Side-chain edits in a minibinder against a plant RNA helicase

The target is an RNA helicase from Pentapetalae, possibly a single domain of it: MISSFDFMDPPSPQALISAMEQLYSLGALDEEGLPTKLGRKMAEFPLDPPLSKMLLASVDLGCSDEIMTIIAMIQTGNIFYRPREKQAQADQKRAKFFQPEGDHLTLLAVYEAWKAKNFSGPWCFENLVQSRSLRRAQDVRKQLLSIMD

The starting minibinder is: SRLEELLRLARLLARQLGSDDPRARRSARRVLRRARERRDDELVYALVRAYMRSRDEREREDLKFAIGAAVGGGDPDAVRRVARAIFRVFREP

Co-folded model of the target and the binder:
């Protein structure tokens, strides 16, 4: 049943064409516009198509654990708590996780540090990281792992 | 461009690994072993990019073997390097 989609406005023709072109370029659709084997696997994940393809490639190449975590953190959004009265302290805490390769790798470093502390809520408080956001990322990661099994 | 040259090399190495000619396979393995010793992340990126964009199942299998040879075994460092290459392909639309 697709009842959740019954409440969405229909896409414009241009938006629909653009989405199909993206799926074709990712290899999710064949030349006739029908789902490929890859496309059917991608559809099993509640992820935007490029993220689904990235995850599936990581499974094929044996490196899905790190990619799964990065995706979960991307889906969660902002995880840093930066109140007006503690901005300098928050910036200092964030700096220790900084990864020059990019912000999403910084997010991975945060998640890995939290995991090393057994997913501690007090750790989140000490590091000015929103524990609610990290727990949401953890739930997303568990969901992705379940789908891949 | 340099990327285009690396992509052509990546596909050539895959074809050589899949060749019936053992001299071609040995030549490809030697190039990949050298890349592993030098930690050539640009070649790893090109191999992964070619893999993710290929629609040919045979080519994909050959590229997968080439990636493994270029990074070495399944130790944590090799796994991380491949993951970072995949993520790099994702960021470059």
């Amino acid at each position: 049943m697709i009842s959740s989609f019954d409440f969405m406005d229909p896409p414009s023709p241009q938006a629909l064409i653009s989405a199909m072109e993206q799926l074709y370029s990712l290899g999710a659709l064949d030349e006739e516009g029908l789902p490929t084997k890859l496309g059917r696997k991608m559809a099993e994940f509640p992820l935007d198509p490029p993220l689904s393809k990235m995850l599936l490639a990581s499974v094929d190449l044996g490196c899905s654990d790190e990619i799964m975590t990065i995706i979960a953190m991307i889906q969660t959004g902002n995880i840093f708590y930066r109140p007006r009265e503690k901005q300098a302290q928050a910036d200092q805490k964030r700096a220790k996780f900084f990864q020059p390769e990019g912000d999403h790798l910084t997010l991975l470093a945060v998640y890995e540090a939290w995991k090393a502390k057994n997913f501690s809520g007090p750790w989140c408080f000490e590091n000015l990281v929103q524990s609610r956001s990290l727990r949401r990322a953890q739930d997303v990661r568990k969901q992705l792992l379940s789908i891949m099994d | 461009s340099r990327l285009e040259e690396l992509l052509r090399l990546a596909r050539l190495l895959a074809r050589q690994l899949g060749s019936d000619d053992p001299r071609a396979r040995r030549s490809a393995r030697r190039v990949l072993r050298r890349a592993r010793e030098r930690r050539d992340d640009e070649l790893v990126y090109a191999l992964v990019r070619a893999y993710m964009r290929s629609r040919d199942e045979r080519e994909r299998e050959d590229l997968k073997f080439a990636i493994g040879a270029a990074v070495g075994g399944g130790d944590p460092d090799a796994v991380r390097r491949v993951a970072r290459a995949i993520f790099r392909v994702f960021r470059e639309p």

All structures and binding effects here are computed estimates that experiments have yet to confirm.

Design 1, p.Val79Asn + p.Val82Phe + p.Phe90Leu, scores far below the starting sequence, which remains the parent sequence. In the binder's fifth helix, both valines touch target Cys63, Val82 also meets Leu61, and Phe90 covers target Pro50, Leu51 and Met54. The variant cannot be placed reliably. Altering polarity and size across this nonpolar face probably spoils the fit.

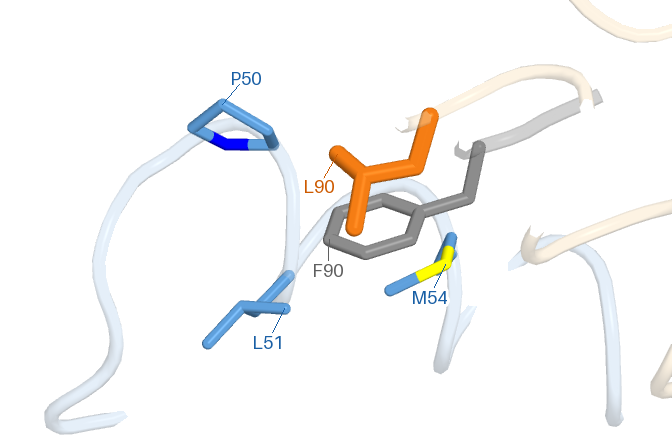
The p.Phe90Leu edit beside target Pro50, Leu51 and Met54, with the old side chain gray, the new one orange and target residues blue. These views use one predicted model apiece and draw its polar contacts as dashes; the text follows the consensus of the predictions, so the two can differ.

Design 2, p.Phe87Met + p.Phe90Trp, is expected to enhance affinity greatly and becomes the parent sequence. Binder Trp90 keeps the phenylalanine's partners and extends to target Ile74 and His104. Binder Met87 retains target Met54 and Ile70, exchanging His104 for Ile67 and Leu105. A broader ring beside a flexible chain plausibly fills this hydrophobic surface better, though their contributions cannot be separated.

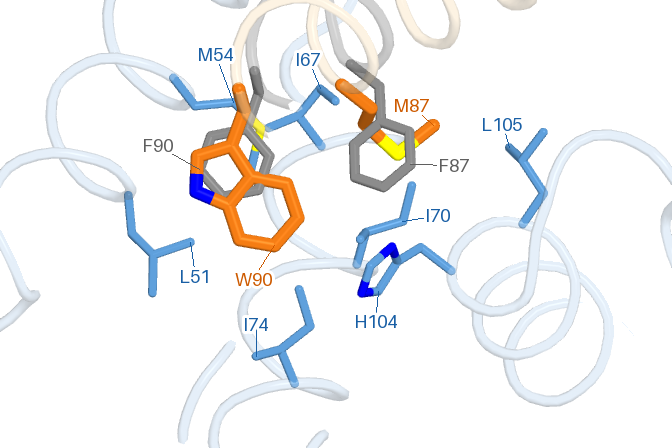
The p.Phe87Met + p.Phe90Trp edits with target Met54, Ile70, Ile74 and His104.

Design 3, p.Arg60His, is superior by the score and is carried forward. Arg60, in the binder's fourth helix, forms a salt bridge with target Asp60, whereas histidine has no lasting partner. The contacts do not explain the gain.

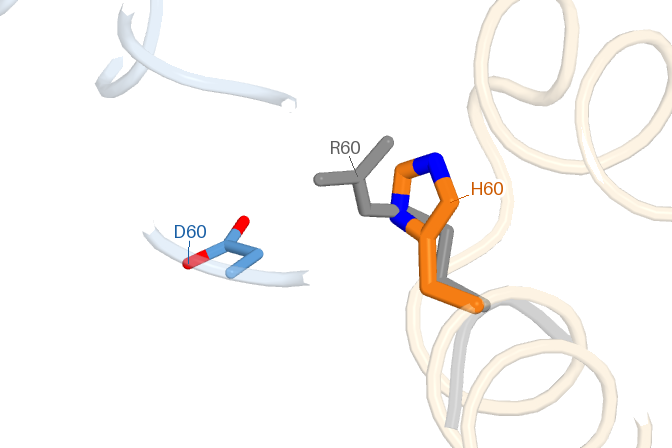
The p.Arg60His edit near target Asp60.

Design 4, p.Arg55Tyr + p.Arg80Trp, is computed to be strongly unfavorable. Arg55, in a binder loop, lies against target Tyr24 and hydrogen-bonds to its backbone; tyrosine bonds instead to target Lys53 and the backbone of Ser25 and Leu26. At binder position 80, tryptophan keeps target Leu108 and adds Glu66 and Leu105, but forfeits a salt bridge to Glu112. The binder shifts, suggesting that the new contacts come at the expense of the overall fit.

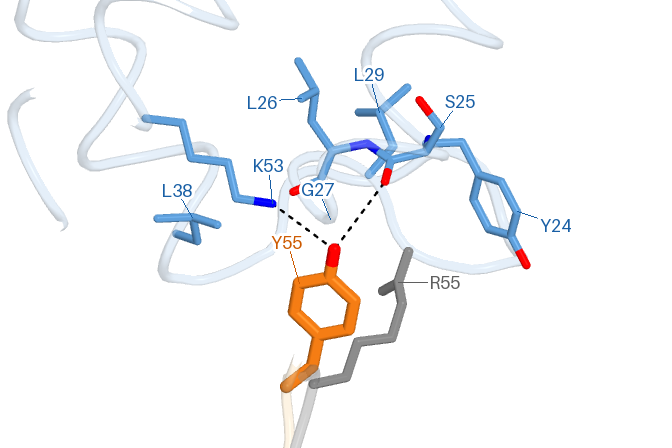
The p.Arg55Tyr edit with target Tyr24, Ser25, Leu26 and Lys53.

Design 5, p.Arg55Thr + p.Ala83Tyr + p.Trp90Ile, falls far below the parent sequence in score and yields no dependable bound structure. Binder Ala83 sits against target Cys63 and Ile67, where a rigid ring may not fit. Isoleucine is also unlikely to span the surface that Trp90 covers, and threonine may be too short to reach target Tyr24.

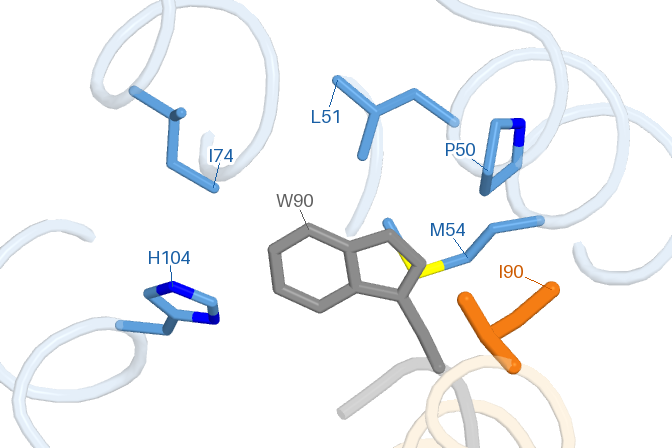
The p.Trp90Ile edit with target Pro50, Leu51, Met54, Ile74 and His104.

Design 6, p.Met52Asp + p.Arg55Trp + p.Ala83Leu, is expected to reduce affinity. In the binder's third helix, Asp52 keeps a backbone hydrogen bond to target Lys53 and adds a salt bridge to it, but loses methionine's contact with Ala57. Binder Trp55 rests on target Tyr24 without hydrogen-bonding, and Leu83 trades target Cys63 for Glu66 and Leu105. Binder Val48, Val79 and Arg80 also lose contacts, so lost packing may outweigh the new charge pair.

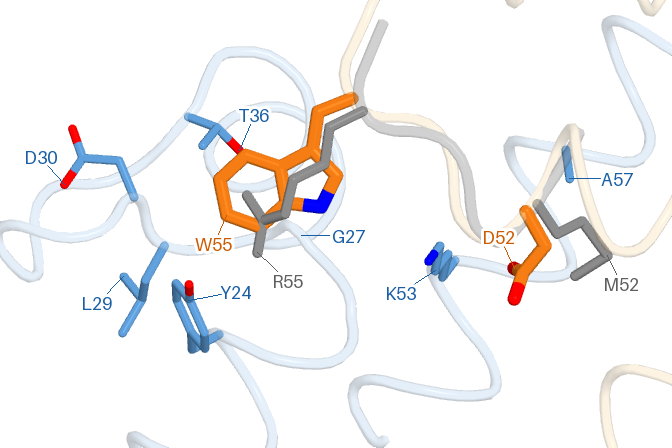
The p.Met52Asp + p.Arg55Trp edits with target Tyr24, Gly27, Lys53 and Ala57.

Design 7, p.Arg55Gln, is inferior by the score. The binder's shorter glutamine only grazes target Gly27, giving up both the hydrogen bond and the side-chain contact with Tyr24, which may account for the decline.

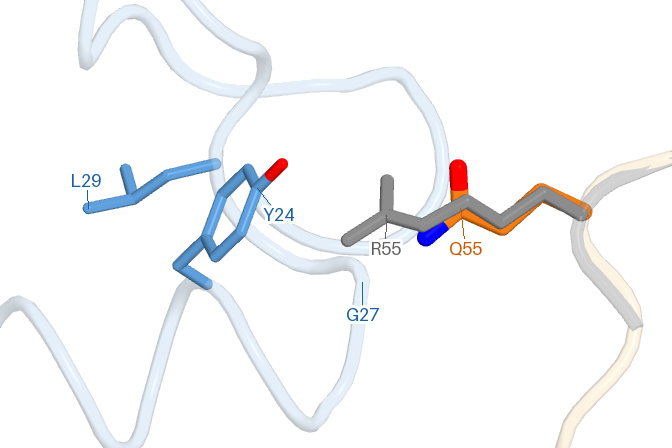
The p.Arg55Gln edit with target Tyr24, Gly27 and Leu29.

Design 8, p.Phe65Asn, scores level with the parent sequence and is not kept. Neither side chain at this position in the binder's fourth helix engages the target steadily, consistent with its tolerating a large chemical change.

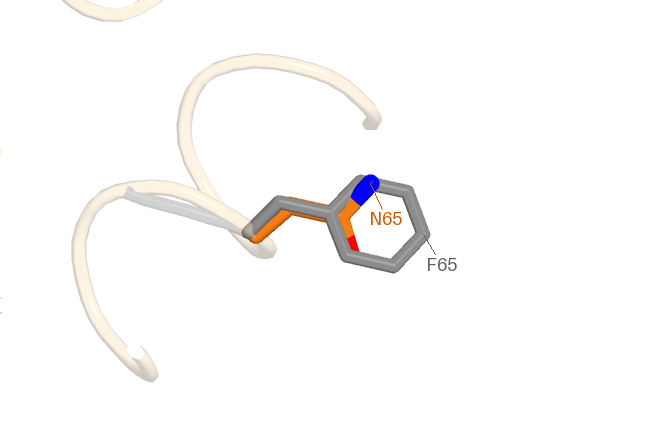
The p.Phe65Asn edit, with no target residue near enough to draw.

Design 9, p.Arg84Met + p.Arg91Asn, is computed to be neutral, and the parent sequence stands. Binder Met84 lies against target Glu101 and Leu105 as arginine does, while position 91 is marginal before and after. Elsewhere, binder Lys64 gains a salt bridge to target Asp60, and Arg80 leaves target Leu108. Neither replaced charge appears essential.

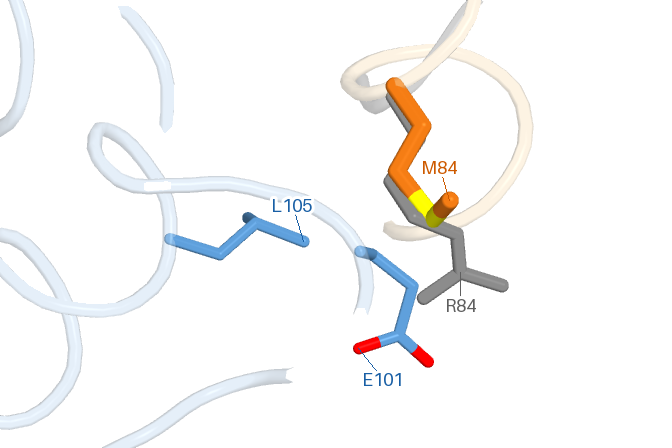
The p.Arg84Met edit with target Glu101 and Leu105.

Design 10, p.Tyr51Thr, scores below the parent sequence. Tyr51, in the binder's third helix, hydrogen-bonds to target Asp60 and lays its ring against Leu61, whereas threonine only brushes Leu61. Binder His60 and Lys64 pick up Asp60, but Val82 loses target Cys63. Those new polar contacts apparently cannot replace a side chain that supplies both a bond and a nonpolar surface.

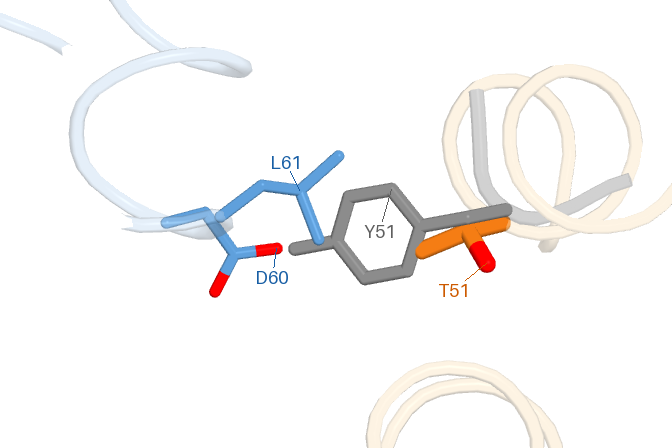
The p.Tyr51Thr edit with target Asp60 and Leu61.

Design 11, p.Arg55Gln + p.Ala78Ser, leaves the score essentially unchanged and is not adopted. Binder Gln55 again trades target Tyr24 for a glancing contact with Gly27, and binder position 78 has no steady partner either way. The contacts do not show why this pair fares better than glutamine alone, so the cost of losing Arg55 is uncertain.

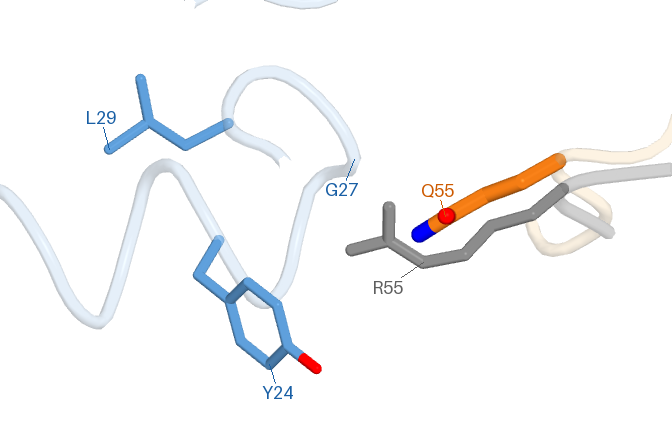
The p.Arg55Gln edit near target Tyr24, Gly27 and Leu29.

Design 12, p.Ala70Leu, is expected to leave affinity about the same and is set aside. Like alanine, leucine finds no stable target contact from this spot in the binder's fourth helix, so its extra hydrophobic surface seems to go unused.

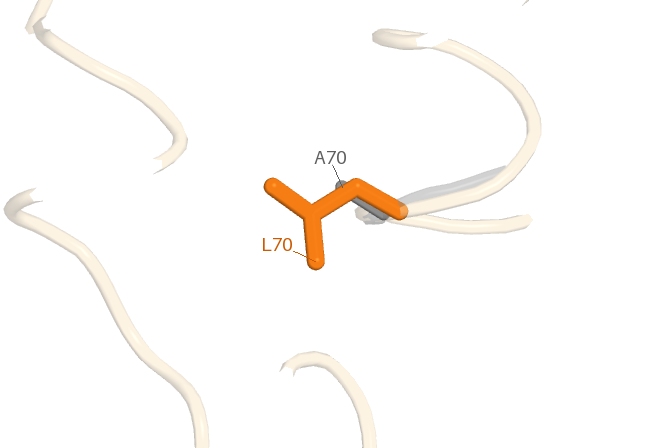
The p.Ala70Leu edit, with no target residue within drawing range.

Design 13, p.Arg80Asp + p.Met87Arg, is greatly inferior by the score. Binder Asp80 loses target Leu108 and the salt bridge to Glu112. In the parent sequence, Met87 lies among target Ile67, Ile70 and His104; arginine instead pairs with target Asp48 and bonds to the backbone of Phe45 and Leu47, with the binder docked differently. A charge is probably unwelcome in methionine's largely nonpolar site, and Asp80 may be repelled by Glu112.

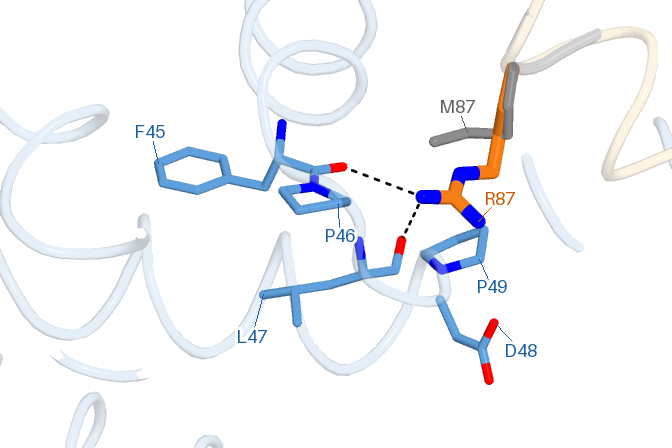
The p.Met87Arg edit with target Phe45, Leu47 and Asp48, the old binder laid onto the new pose.

Design 14, p.Val79Ile + p.Ile86Val, is computed to be unfavorable. Binder Ile79 keeps target Cys63 but drops Glu66. Binder Val86 keeps target Met54 and meets Ile67, but no longer reaches Ser58 or Leu61. Binder Ile67 and Val82 also lose contacts, suggesting that even conservative swaps can loosen this closely fitted patch.

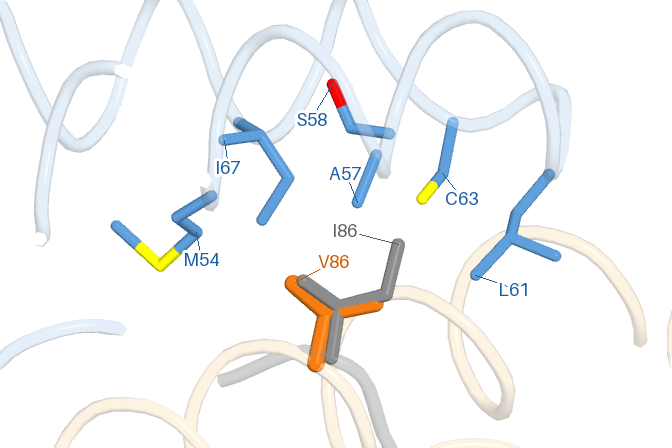
The p.Ile86Val edit with target Met54, Ser58, Leu61 and Ile67.

Design 15, p.Lys64Asn + p.Ile86Pro + p.Arg91Val, is expected to reduce affinity sharply, and no credible complex emerges. Binder Lys64 and Ile86 both touch target Leu61 in the parent sequence, while Arg91 is peripheral. Proline, lacking a backbone amide hydrogen, may distort the binder's fifth helix, though its effect is not isolated.

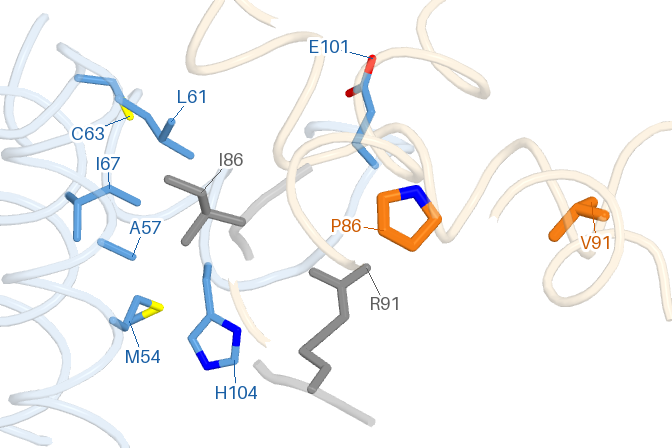
The p.Ile86Pro + p.Arg91Val edits near target Met54, Leu61 and His104, the variant laid onto the parent sequence's pose.

Design 16, p.Ile67Val + p.Met87Gln, scores far below the parent sequence. Binder Val67 still touches target Leu61. Binder Gln87 hydrogen-bonds to target His104 but abandons Ile67 and Ile70, and Trp90 loses target Ile74, although Tyr51 gains target Ala57. The likeliest cause is a polar amide that leaves hydrophobic surface poorly covered.

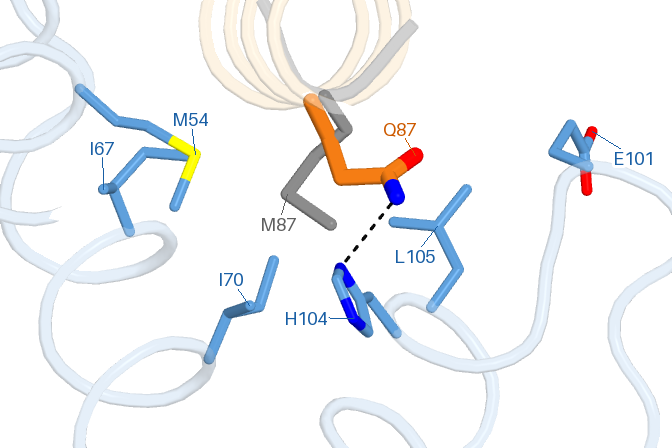
The p.Met87Gln edit with target Ile67, Ile70 and His104.

Design 17, p.Arg55Gln + p.Phe65Asn + p.Ala83Arg, scores above the parent sequence and replaces it. Binder Arg83 preserves alanine's contacts with target Cys63 and Ile67 and adds a salt bridge to Glu66. Gln55 only skims target Gly27 and Thr36, and Asn65 has no steady partner. Binder Lys64 gains a bond to the backbone of target Asp60, while Arg80 and Arg84 lose contacts. Since neither p.Arg55Gln nor p.Phe65Asn helps alone, Arg83 is the probable source of the gain, though it is never tested singly.

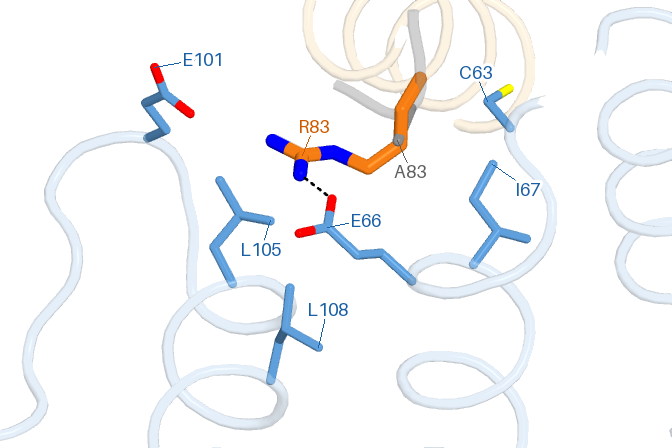
The p.Ala83Arg edit with target Cys63, Glu66 and Ile67.

Design 17 is the best overall, scoring far above the start with a confidently predicted interface. It carries p.Arg55Gln + p.Arg60His + p.Phe65Asn + p.Ala83Arg + p.Phe87Met + p.Phe90Trp, and its sequence is: SRLEELLRLARLLARQLGSDDPRARRSARRVLRRARERRDDELVYALVRAYMRSQDEREHEDLKNAIGAAVGGGDPDAVRRVRRAIMRVWREP

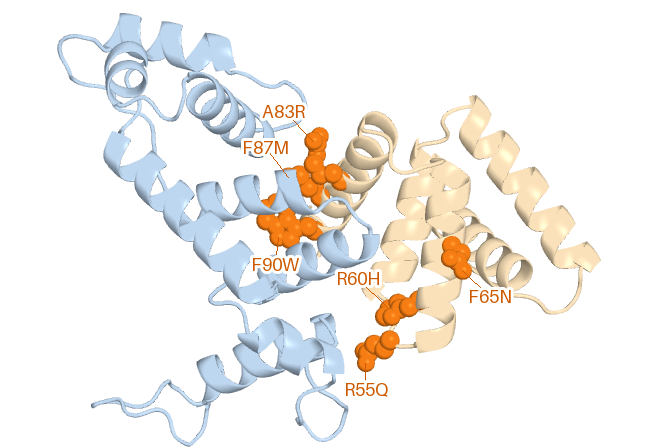
The final complex, with the target pale blue, the binder pale orange and side chains that differ from the start as orange spheres.

The predictions favor a binder whose fifth helix closely covers the target's nonpolar surface. That means a broad aromatic at binder position 90 over target Pro50, Leu51, Met54 and Ile74, a flexible hydrophobic chain at 87 against target Ile70, isoleucine at 86, and valines at 79 and 82 beside target Cys63. Around target Leu61 they favor keeping binder Val48, Lys64, Ile67 and especially Tyr51, which also bonds to target Asp60. At binder position 83, arginine appears to suit a site where nonpolar surface adjoins target Glu66.

Histidine is preferred to arginine at binder position 60, while positions 65, 70, 84 and 91 tolerate the substitutions tried. The predictions argue against shortening Tyr51 and, from combined edits, against polar or charged groups at 87, smaller side chains at 86 or 90, and proline in the fifth helix. They also give little support to a new salt bridge or hydrogen bond that costs hydrophobic fit.